# Side-chain changes in a minibinder against a Hyphomicrobiales phage protein

The target was a phage protein from Hyphomicrobiales, possibly a single domain of a longer chain.

Target sequence: MIEVQRVGEGDPLDFEVVVREGESETRHRVTMSDVKSKQLTAGKHTPERCLEAAFRFLLDREPKESILARFDMSVISRYFPEFEQELPRYLSRL

The binding site lay toward the C-terminal end of this sequence. It included a helical stretch with L59, D60 and R61, loop residues E62, P63 and L68, another helical stretch with V75, S77, R78 and Y79, and a following loop with F80, P81 and E82. Charged, aromatic and aliphatic groups thus sat close together.

The starting design was a minibinder of 76 residues.

Starting sequence: QPRVRFRSPADEIQYLFDRLRFLIENIDEMNSEELTYLIETYPRLVRELRRLGASEEELEEIRRDYIEALRRWASQ

Structure prediction before any mutation:
């Protein structure tokens, strides 16, 4: 289960993401520029949906404990070069 | 949610080596938190590669690249 909450105001956008699996959970602070959000979603989805899709992508590939506790959205492509290519598939399945 | 499925162990081995090579090649751009991610991720991926039957020659080659990359990072 993935919960996304916008925290604070301004640019970059700032979120807390909670990932829960049974009795355990991890919390992540994620930033994303408004421009990057629109680029990643082709303007068709909210930043919150973008983050949910991104975390579903990550959780298919690594345990929640391996996801960085604090990062900007742009970091994902540095660890997973296929991220931007695969993200639309995850957005369509929300 | 479905995890990534591979058509064969060979395809998964290739993906995991590609992940390791990509991370190691980008070490010079990592901050300390990102380096911690690499240090924790490397043994997990190597363990999975061994489980899948990856060649020990390729594993030793990537290990040398990893150690050399860590040395470069430390000298910055």
């Amino acid at each position: 289960m993935i919960e996304v909450q916008r925290v604070g105001e301004g640019d970059p956008l700032d979120f807390e993401v909670v990932v829960r699996e049974g009795e355990s959970e991890t919390r992540h602070r994620v930033t994303m520029s408004d421009v990057k959000s629109k680029q990643l979603t082709a303007g068709k989805h909210t930043p919150e949906r973008c983050l949910e899709a991104a975390f579903r992508f990550l959780l298919d590939r690594e345990p929640k404990e391996s996801i960085l506790a604090r990062f900007d959205m742009s970091v994902i492509s540095r660890y997973f070069p296929e991220f931007e290519q695969e993200l639309p598939r995850y957005l369509s399945r929300l | 949610q479905p995890r990534v499925r591979f058509r064969s162990p060979a395809d998964e081995i290739q993906y995991l080596f590609d992940r390791l090579r990509f991370l190691i090649e980008n070490i010079d751009e990592m901050n300390s938190e990102e380096l911690t991610y690499l240090i924790e991720t490397y043994p997990r991926l190597v363990r999975e590669l061994r489980r899948l039957g990856a060649s020990e020659e390729e594993l030793e080659e990537i290990r040398r690249d990893y150690i050399e990359a860590l040395r470069r990072w430390a000298s910055q």

It met the target with an N-terminal loop and two helices. In the loop, V4 rested against target D60 and R61. From helix 1, Y15 hydrogen-bonded to target E82, while R19, F22 and L23 lay along the target segment from R78 to P81. From helix 2, E34 engaged target R78 and Y79, and Y37 reached target E62, S66 and Y79.

All structures here were computer models, and the effects on binding were predicted from their interfaces rather than measured. Each step altered the binder and compared the result with the incumbent, the best design up to that point.

## Step 1: N26F

Replacing N26 in helix 1 with phenylalanine raised the predicted affinity. The asparagine had only grazed target R78, whereas the ring lay against target V75, R78 and Y79. Together, a valine, a tyrosine and the aliphatic stem of an arginine offer a largely nonpolar surface, and covering it probably accounted for the gain.

Elsewhere, binder R19 and E33 formed hydrogen bonds to the target backbone at Y79 and A69, respectively, and binder P2 met target R61. Binder E34 lost its salt bridge to target R78, and F22 its contact with target Y79. The N26F variant became the incumbent.

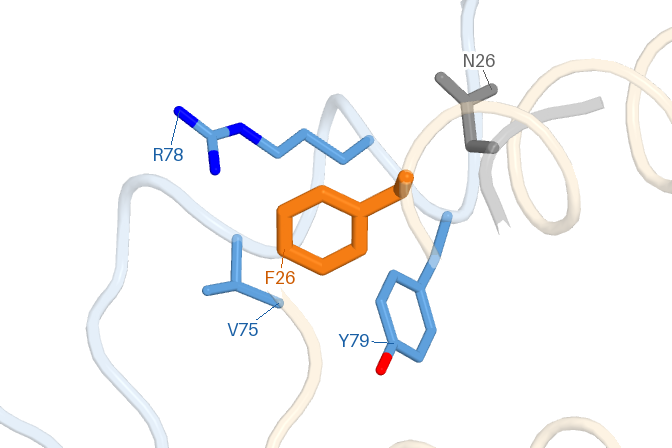
N26F beside target V75, R78 and Y79, with the old side chain in gray, the new one in orange and the target's residues in blue. The close-ups each come from a single predicted structure, whose polar contacts are dashed; the description keeps to bonds found in a majority of the models.

## Step 2: E34Q

With E34Q in helix 2, the predicted affinity fell sharply. The glutamate had rested against target L68 and Y79, but the variant could not be placed reliably on the target, so its contacts were unknown. Glutamine has nearly the shape of glutamate without the charge. The negative charge may therefore have mattered, even though E34 made no salt bridge in the incumbent. E34 was kept.

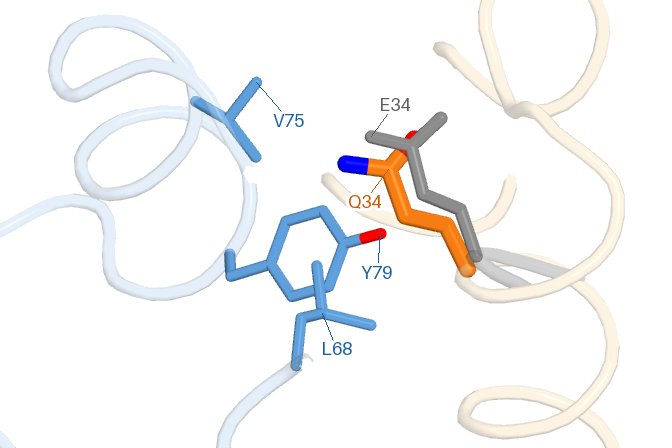
E34Q near target L68, V75 and Y79, with the variant laid onto the earlier design's pose.

## Step 3: F26E

The change F26E lowered the predicted affinity. The glutamate formed a salt bridge with target R78 but gave up the ring's packing against target V75, R78 and Y79. Further salt bridges joined binder E34 to target R78 and binder R44 to target E62, while the hydrogen bond from R19 to the target backbone disappeared. Surface ion pairs must compete with water, and these apparently did not repay the lost packing. F26 stayed.

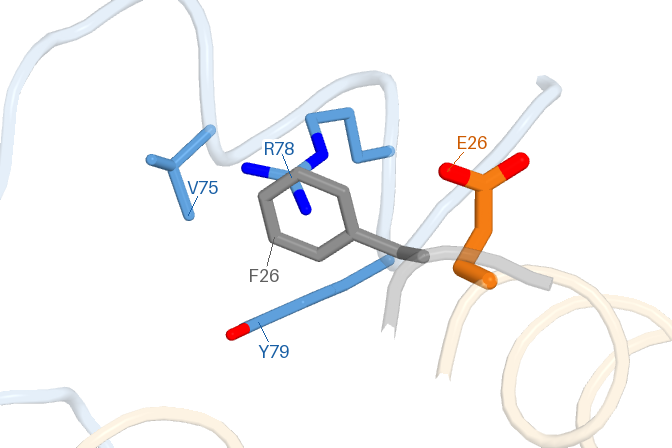
F26E with target V75, R78 and Y79.

## Step 4: E34L

Predicted affinity fell when leucine replaced E34. The leucine still lay against target Y79 but did not reach L68. Binder R44 gained a salt bridge to target E62, while P2, R19 and E33 each lost an interaction. Although the neighbors of position 34 looked hospitable to a nonpolar group, the result again suggested that the carboxylate contributed something. The incumbent was unchanged.

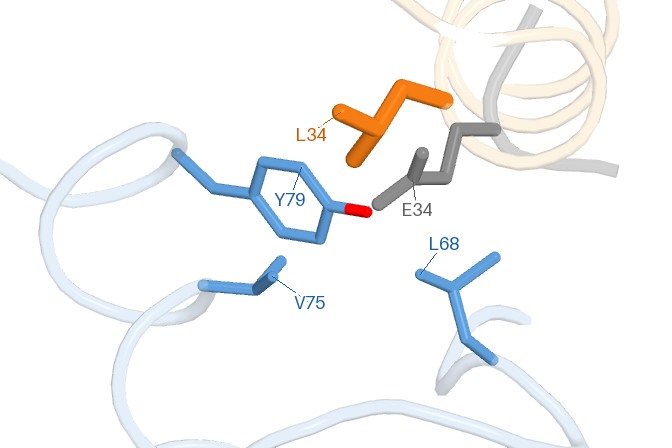
E34L with target L68, V75 and Y79.

## Step 5: F26M

Methionine in place of F26 brought a fall in predicted affinity. It retained contact with target R78 and Y79 but not with V75. Binder R19 lost its hydrogen bond to the target backbone, although E34 gained one to target Y79. Methionine is hydrophobic but narrow and flexible, so it probably covered this patch less well than a rigid ring. The change was discarded.

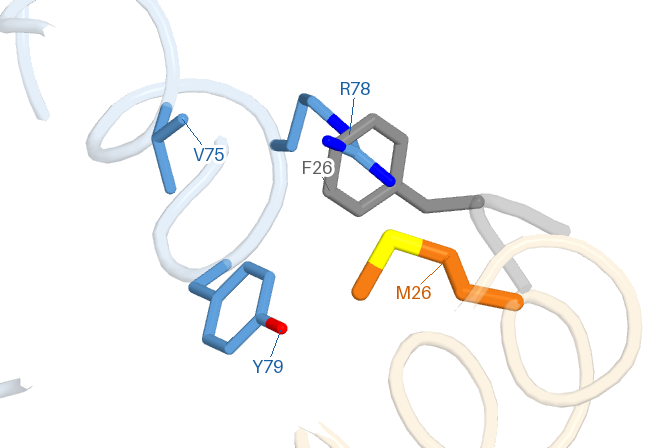
F26M with target V75, R78 and Y79.

## Step 6: E34V

E34V caused a large fall in predicted affinity. Like leucine, valine kept the contact with target Y79 and lost that with L68, but this time the binder also moved on the target. Binder R3 lost its main-chain hydrogen bond with target D60, and R19 its bond to the backbone of target Y79; a new salt bridge from R44 to target E62 did not compensate. Valine is uncharged, and its β-branched shape suits helices poorly, which may explain why it fared worse than leucine. Glutamate remained in place.

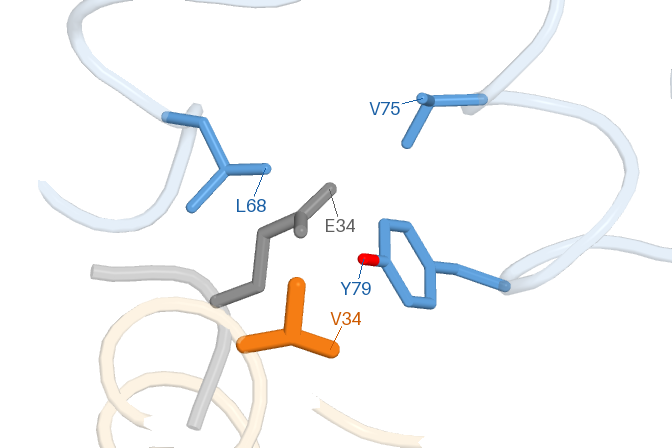
E34V with target L68, V75 and Y79.

## Step 7: Y37V

Exchanging Y37 in helix 2 for valine sent the predicted affinity steeply down. The tyrosine had hydrogen-bonded to target E62 and fitted against E62, S66 and Y79. No dependable model of the variant complex emerged. Valine has neither the reach of the ring nor its hydroxyl group, and this step could not show which loss mattered more. Y37 was retained.

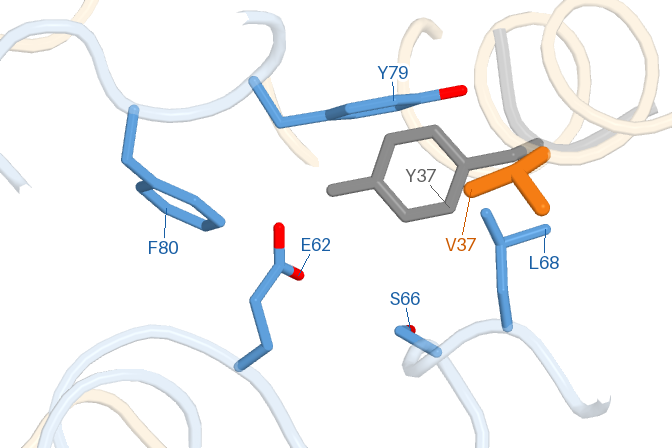
Y37V among target E62, S66, L68, Y79 and F80.

## Step 8: F26H

The predicted affinity fell with histidine at position 26. Where phenylalanine had covered target V75, R78 and Y79, histidine made no persistent contact. Binder E33 also came away from target L68 and A69, although V4 gained a main-chain hydrogen bond with target D60 and E34 a salt bridge with target R78. Aromatic character alone seemed insufficient, perhaps because imidazole is smaller and more polar than a phenyl ring. The incumbent stood.

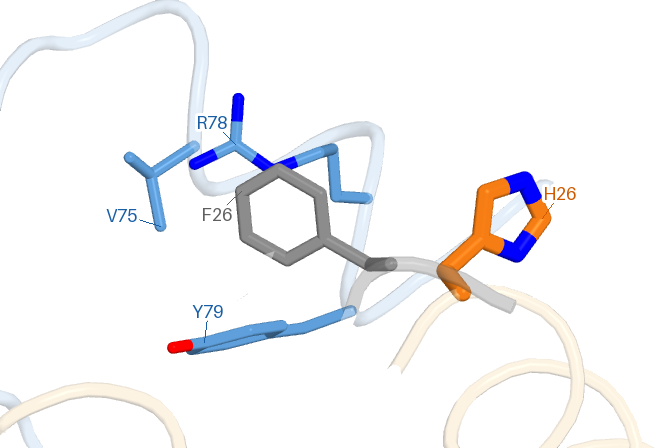
F26H with target V75, R78 and Y79.

## Step 9: E34D

Shortening E34 to aspartate left the predicted affinity about level. The aspartate no longer touched target L68, but it stayed against Y79, hydrogen-bonded to it and formed a salt bridge with target R78. The binder settled in a different position, bringing R44 to target E62 and P63 while losing interactions from P2, R3 and E33.

Of the replacements for E34, only the one that preserved the charge held its ground. This suggested that an acid near target R78 mattered more than its exact length. With no clear gain, E34 was kept.

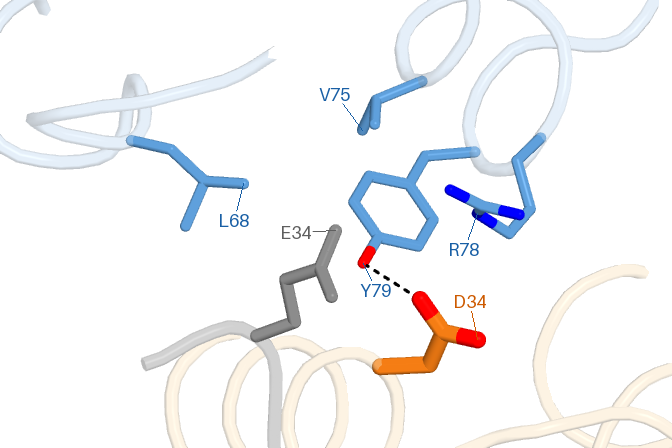
E34D with target L68, V75, R78 and Y79.

## Step 10: E33I

Isoleucine at position 33 of helix 2 reduced the predicted affinity. The glutamate had lain against target L68 and A69 and hydrogen-bonded to the backbone of A69. Isoleucine merely brushed L68, and the neighboring binder residue E34 lost its own contact with that leucine. The branched side chain, which cannot form hydrogen bonds, apparently fitted this edge of the site less well. The change was dropped.

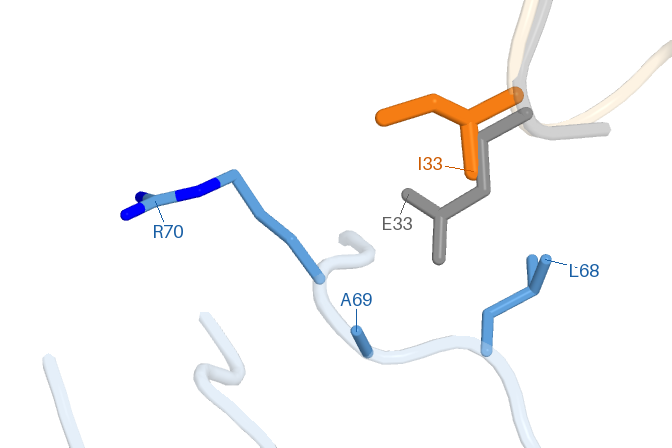
E33I with target L68, A69 and R70.

## Step 11: E29D

For E29D in helix 1, the predicted affinity was essentially unchanged. The glutamate had formed a salt bridge with target R78, which the shorter aspartate scarcely reached. That ion pair therefore seemed to contribute little, or else a nearby negative charge served equally well. The incumbent kept E29.

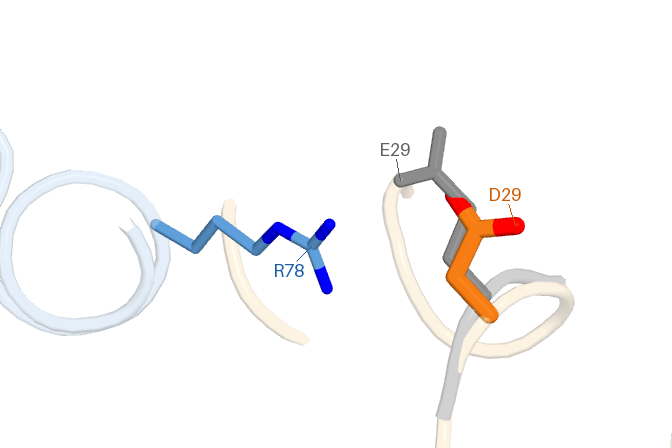
E29D with target R78.

## Step 12: Y15K

A steep fall in predicted affinity followed the change Y15K in helix 1. The tyrosine had both leaned against target E82 and hydrogen-bonded to it. Lysine could in principle pair with that glutamate, yet the variant had no trustworthy placement on the target. A complementary charge was apparently no substitute for a rigid ring carrying a well-placed hydroxyl. Y15 stayed.

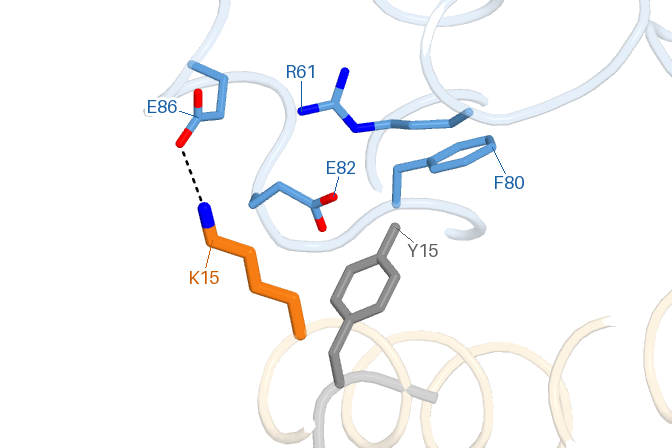
Y15K near target R61, F80, E82 and E86.

## Step 13: L23M

Predicted affinity rose when L23 in helix 1 became methionine. Both side chains rested against target Y79, and the other difference was a loss, as binder E33 parted from target L68 and A69. The contacts thus did not explain the gain, although a flexible, sulfur-containing chain might fit an aromatic ring more closely. L23M joined N26F in the new incumbent.

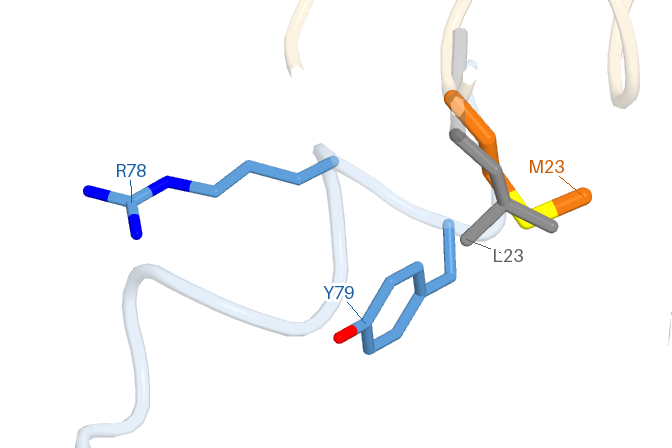
L23M with target R78 and Y79.

## Step 14: F26M

Made now in the presence of M23, F26M lowered the predicted affinity greatly. In this incumbent, F26 lay against target R78 alone, and methionine hardly maintained even that contact. Binder E34 gained a contact with target V75 and a salt bridge to R78, without rescuing the variant. The penalty exceeded that in step 5, suggesting that the cost of a change depended on the surrounding residues. F26 was retained.

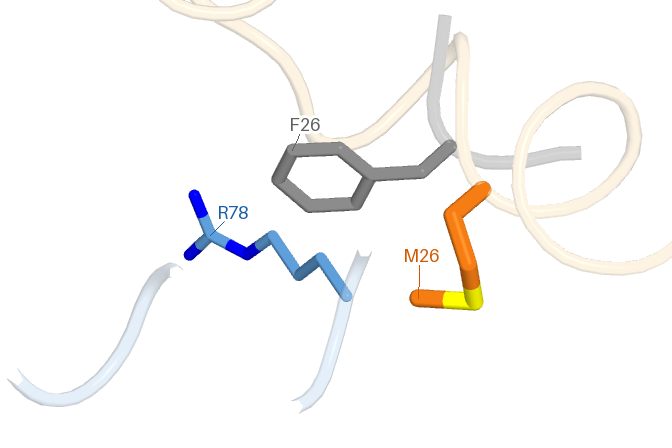
F26M with target R78.

## Step 15: P2L

The change P2L in the N-terminal loop made no appreciable difference to the predicted affinity. Proline had only skimmed target D60 and R61, whereas leucine settled against R61, and binder Y37 gained a contact with target L68. Extra packing near a chain end may be worth little if it requires ordering a mobile segment. P2 was kept.

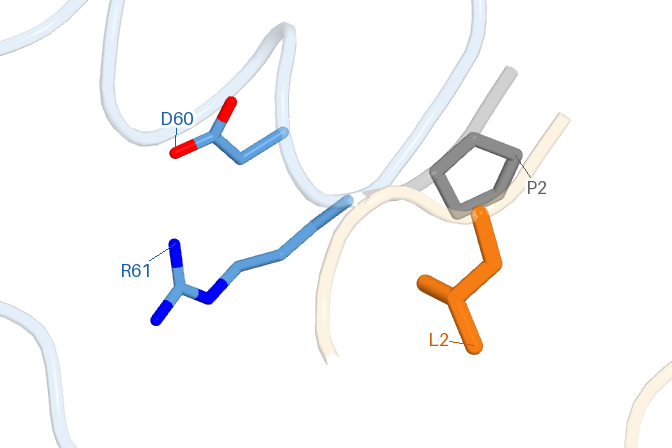
P2L with target D60 and R61.

## Step 16: F22T

Replacing F22 in helix 1 with threonine produced a large rise in predicted affinity. Threonine touched target R78 and P81, just as phenylalanine had, and binder E34 gained a contact with target V75. So small a difference in contacts did not account for the size of the effect. One possibility was that the ring had been crowded, and that a compact side chain let the helix seat better. F22T was carried forward in the new incumbent.

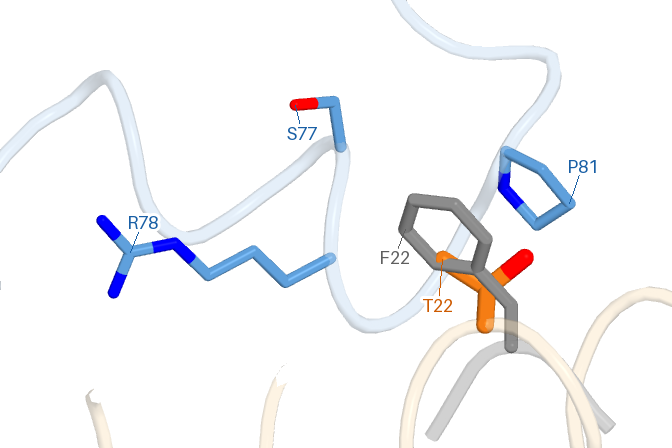
F22T with target S77, R78 and P81.

## Step 17: V4L, D18R and M30F

Made together, V4L, D18R and M30F raised the predicted affinity. In the N-terminal loop, V4 had rested against target D60 and R61; leucine kept the R61 contact and formed a main-chain hydrogen bond with D60. In helix 1, D18 had scarcely met target P81, whereas the longer arginine lay against it. In the loop between the helices, M30 had touched target Y79, and phenylalanine covered both R78 and Y79.

Binder P2 also reached target E62, while M23 lost a main-chain hydrogen bond with target R78 and E34 its packing against target Y79. Broader coverage plausibly helped, but no single change could be credited. All three entered the incumbent.

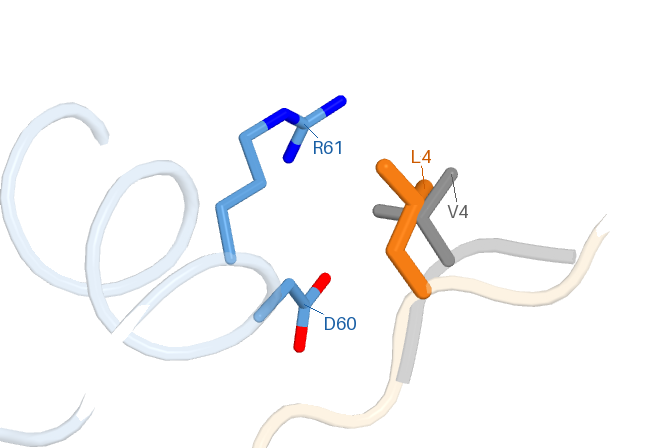
V4L with target D60 and R61.

## The resulting design

The best design overall carried V4L, D18R, F22T, L23M, N26F and M30F. Its predicted affinity was far above that of the starting design, and its interface was modelled with confidence.

Final sequence: QPRLRFRSPADEIQYLFRRLRTMIEFIDEFNSEELTYLIETYPRLVRELRRLGASEEELEEIRRDYIEALRRWASQ

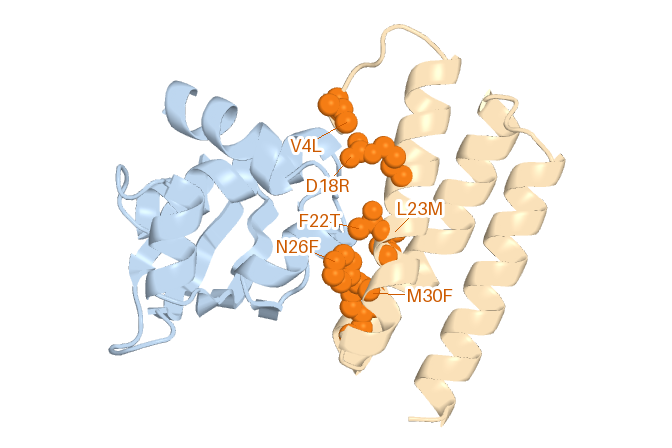
The whole final complex, with the target in pale blue, the binder in pale orange and the side chains that differ from the start as orange spheres.

## What the predictions favored

The interface centered on target R78 and Y79, where the predictions favored nonpolar cover from binder F26 and M23. Nearby, against target R78 and P81, compact threonine served much better than phenylalanine at binder position 22. L4, R18 and F30 extended the coverage of target R61, P81 and the R78–Y79 patch, but were supported only as a group.

On the flanks, the models favored binder tyrosines facing target glutamates, Y15 at E82 and Y37 at E62. They called for an acid at binder position 34, of either length, and preferred glutamate to isoleucine at 33. Binder positions 2 and 29 tolerated the changes tried.

The predictions argued against neutralizing position 34, replacing Y15 with lysine or Y37 with valine, and putting a polar or flexible side chain at 26. Above all, they favored preserving the aromatic contacts at binder positions 15, 26 and 37 over trading them for the prospect of a salt bridge or for a smaller side chain.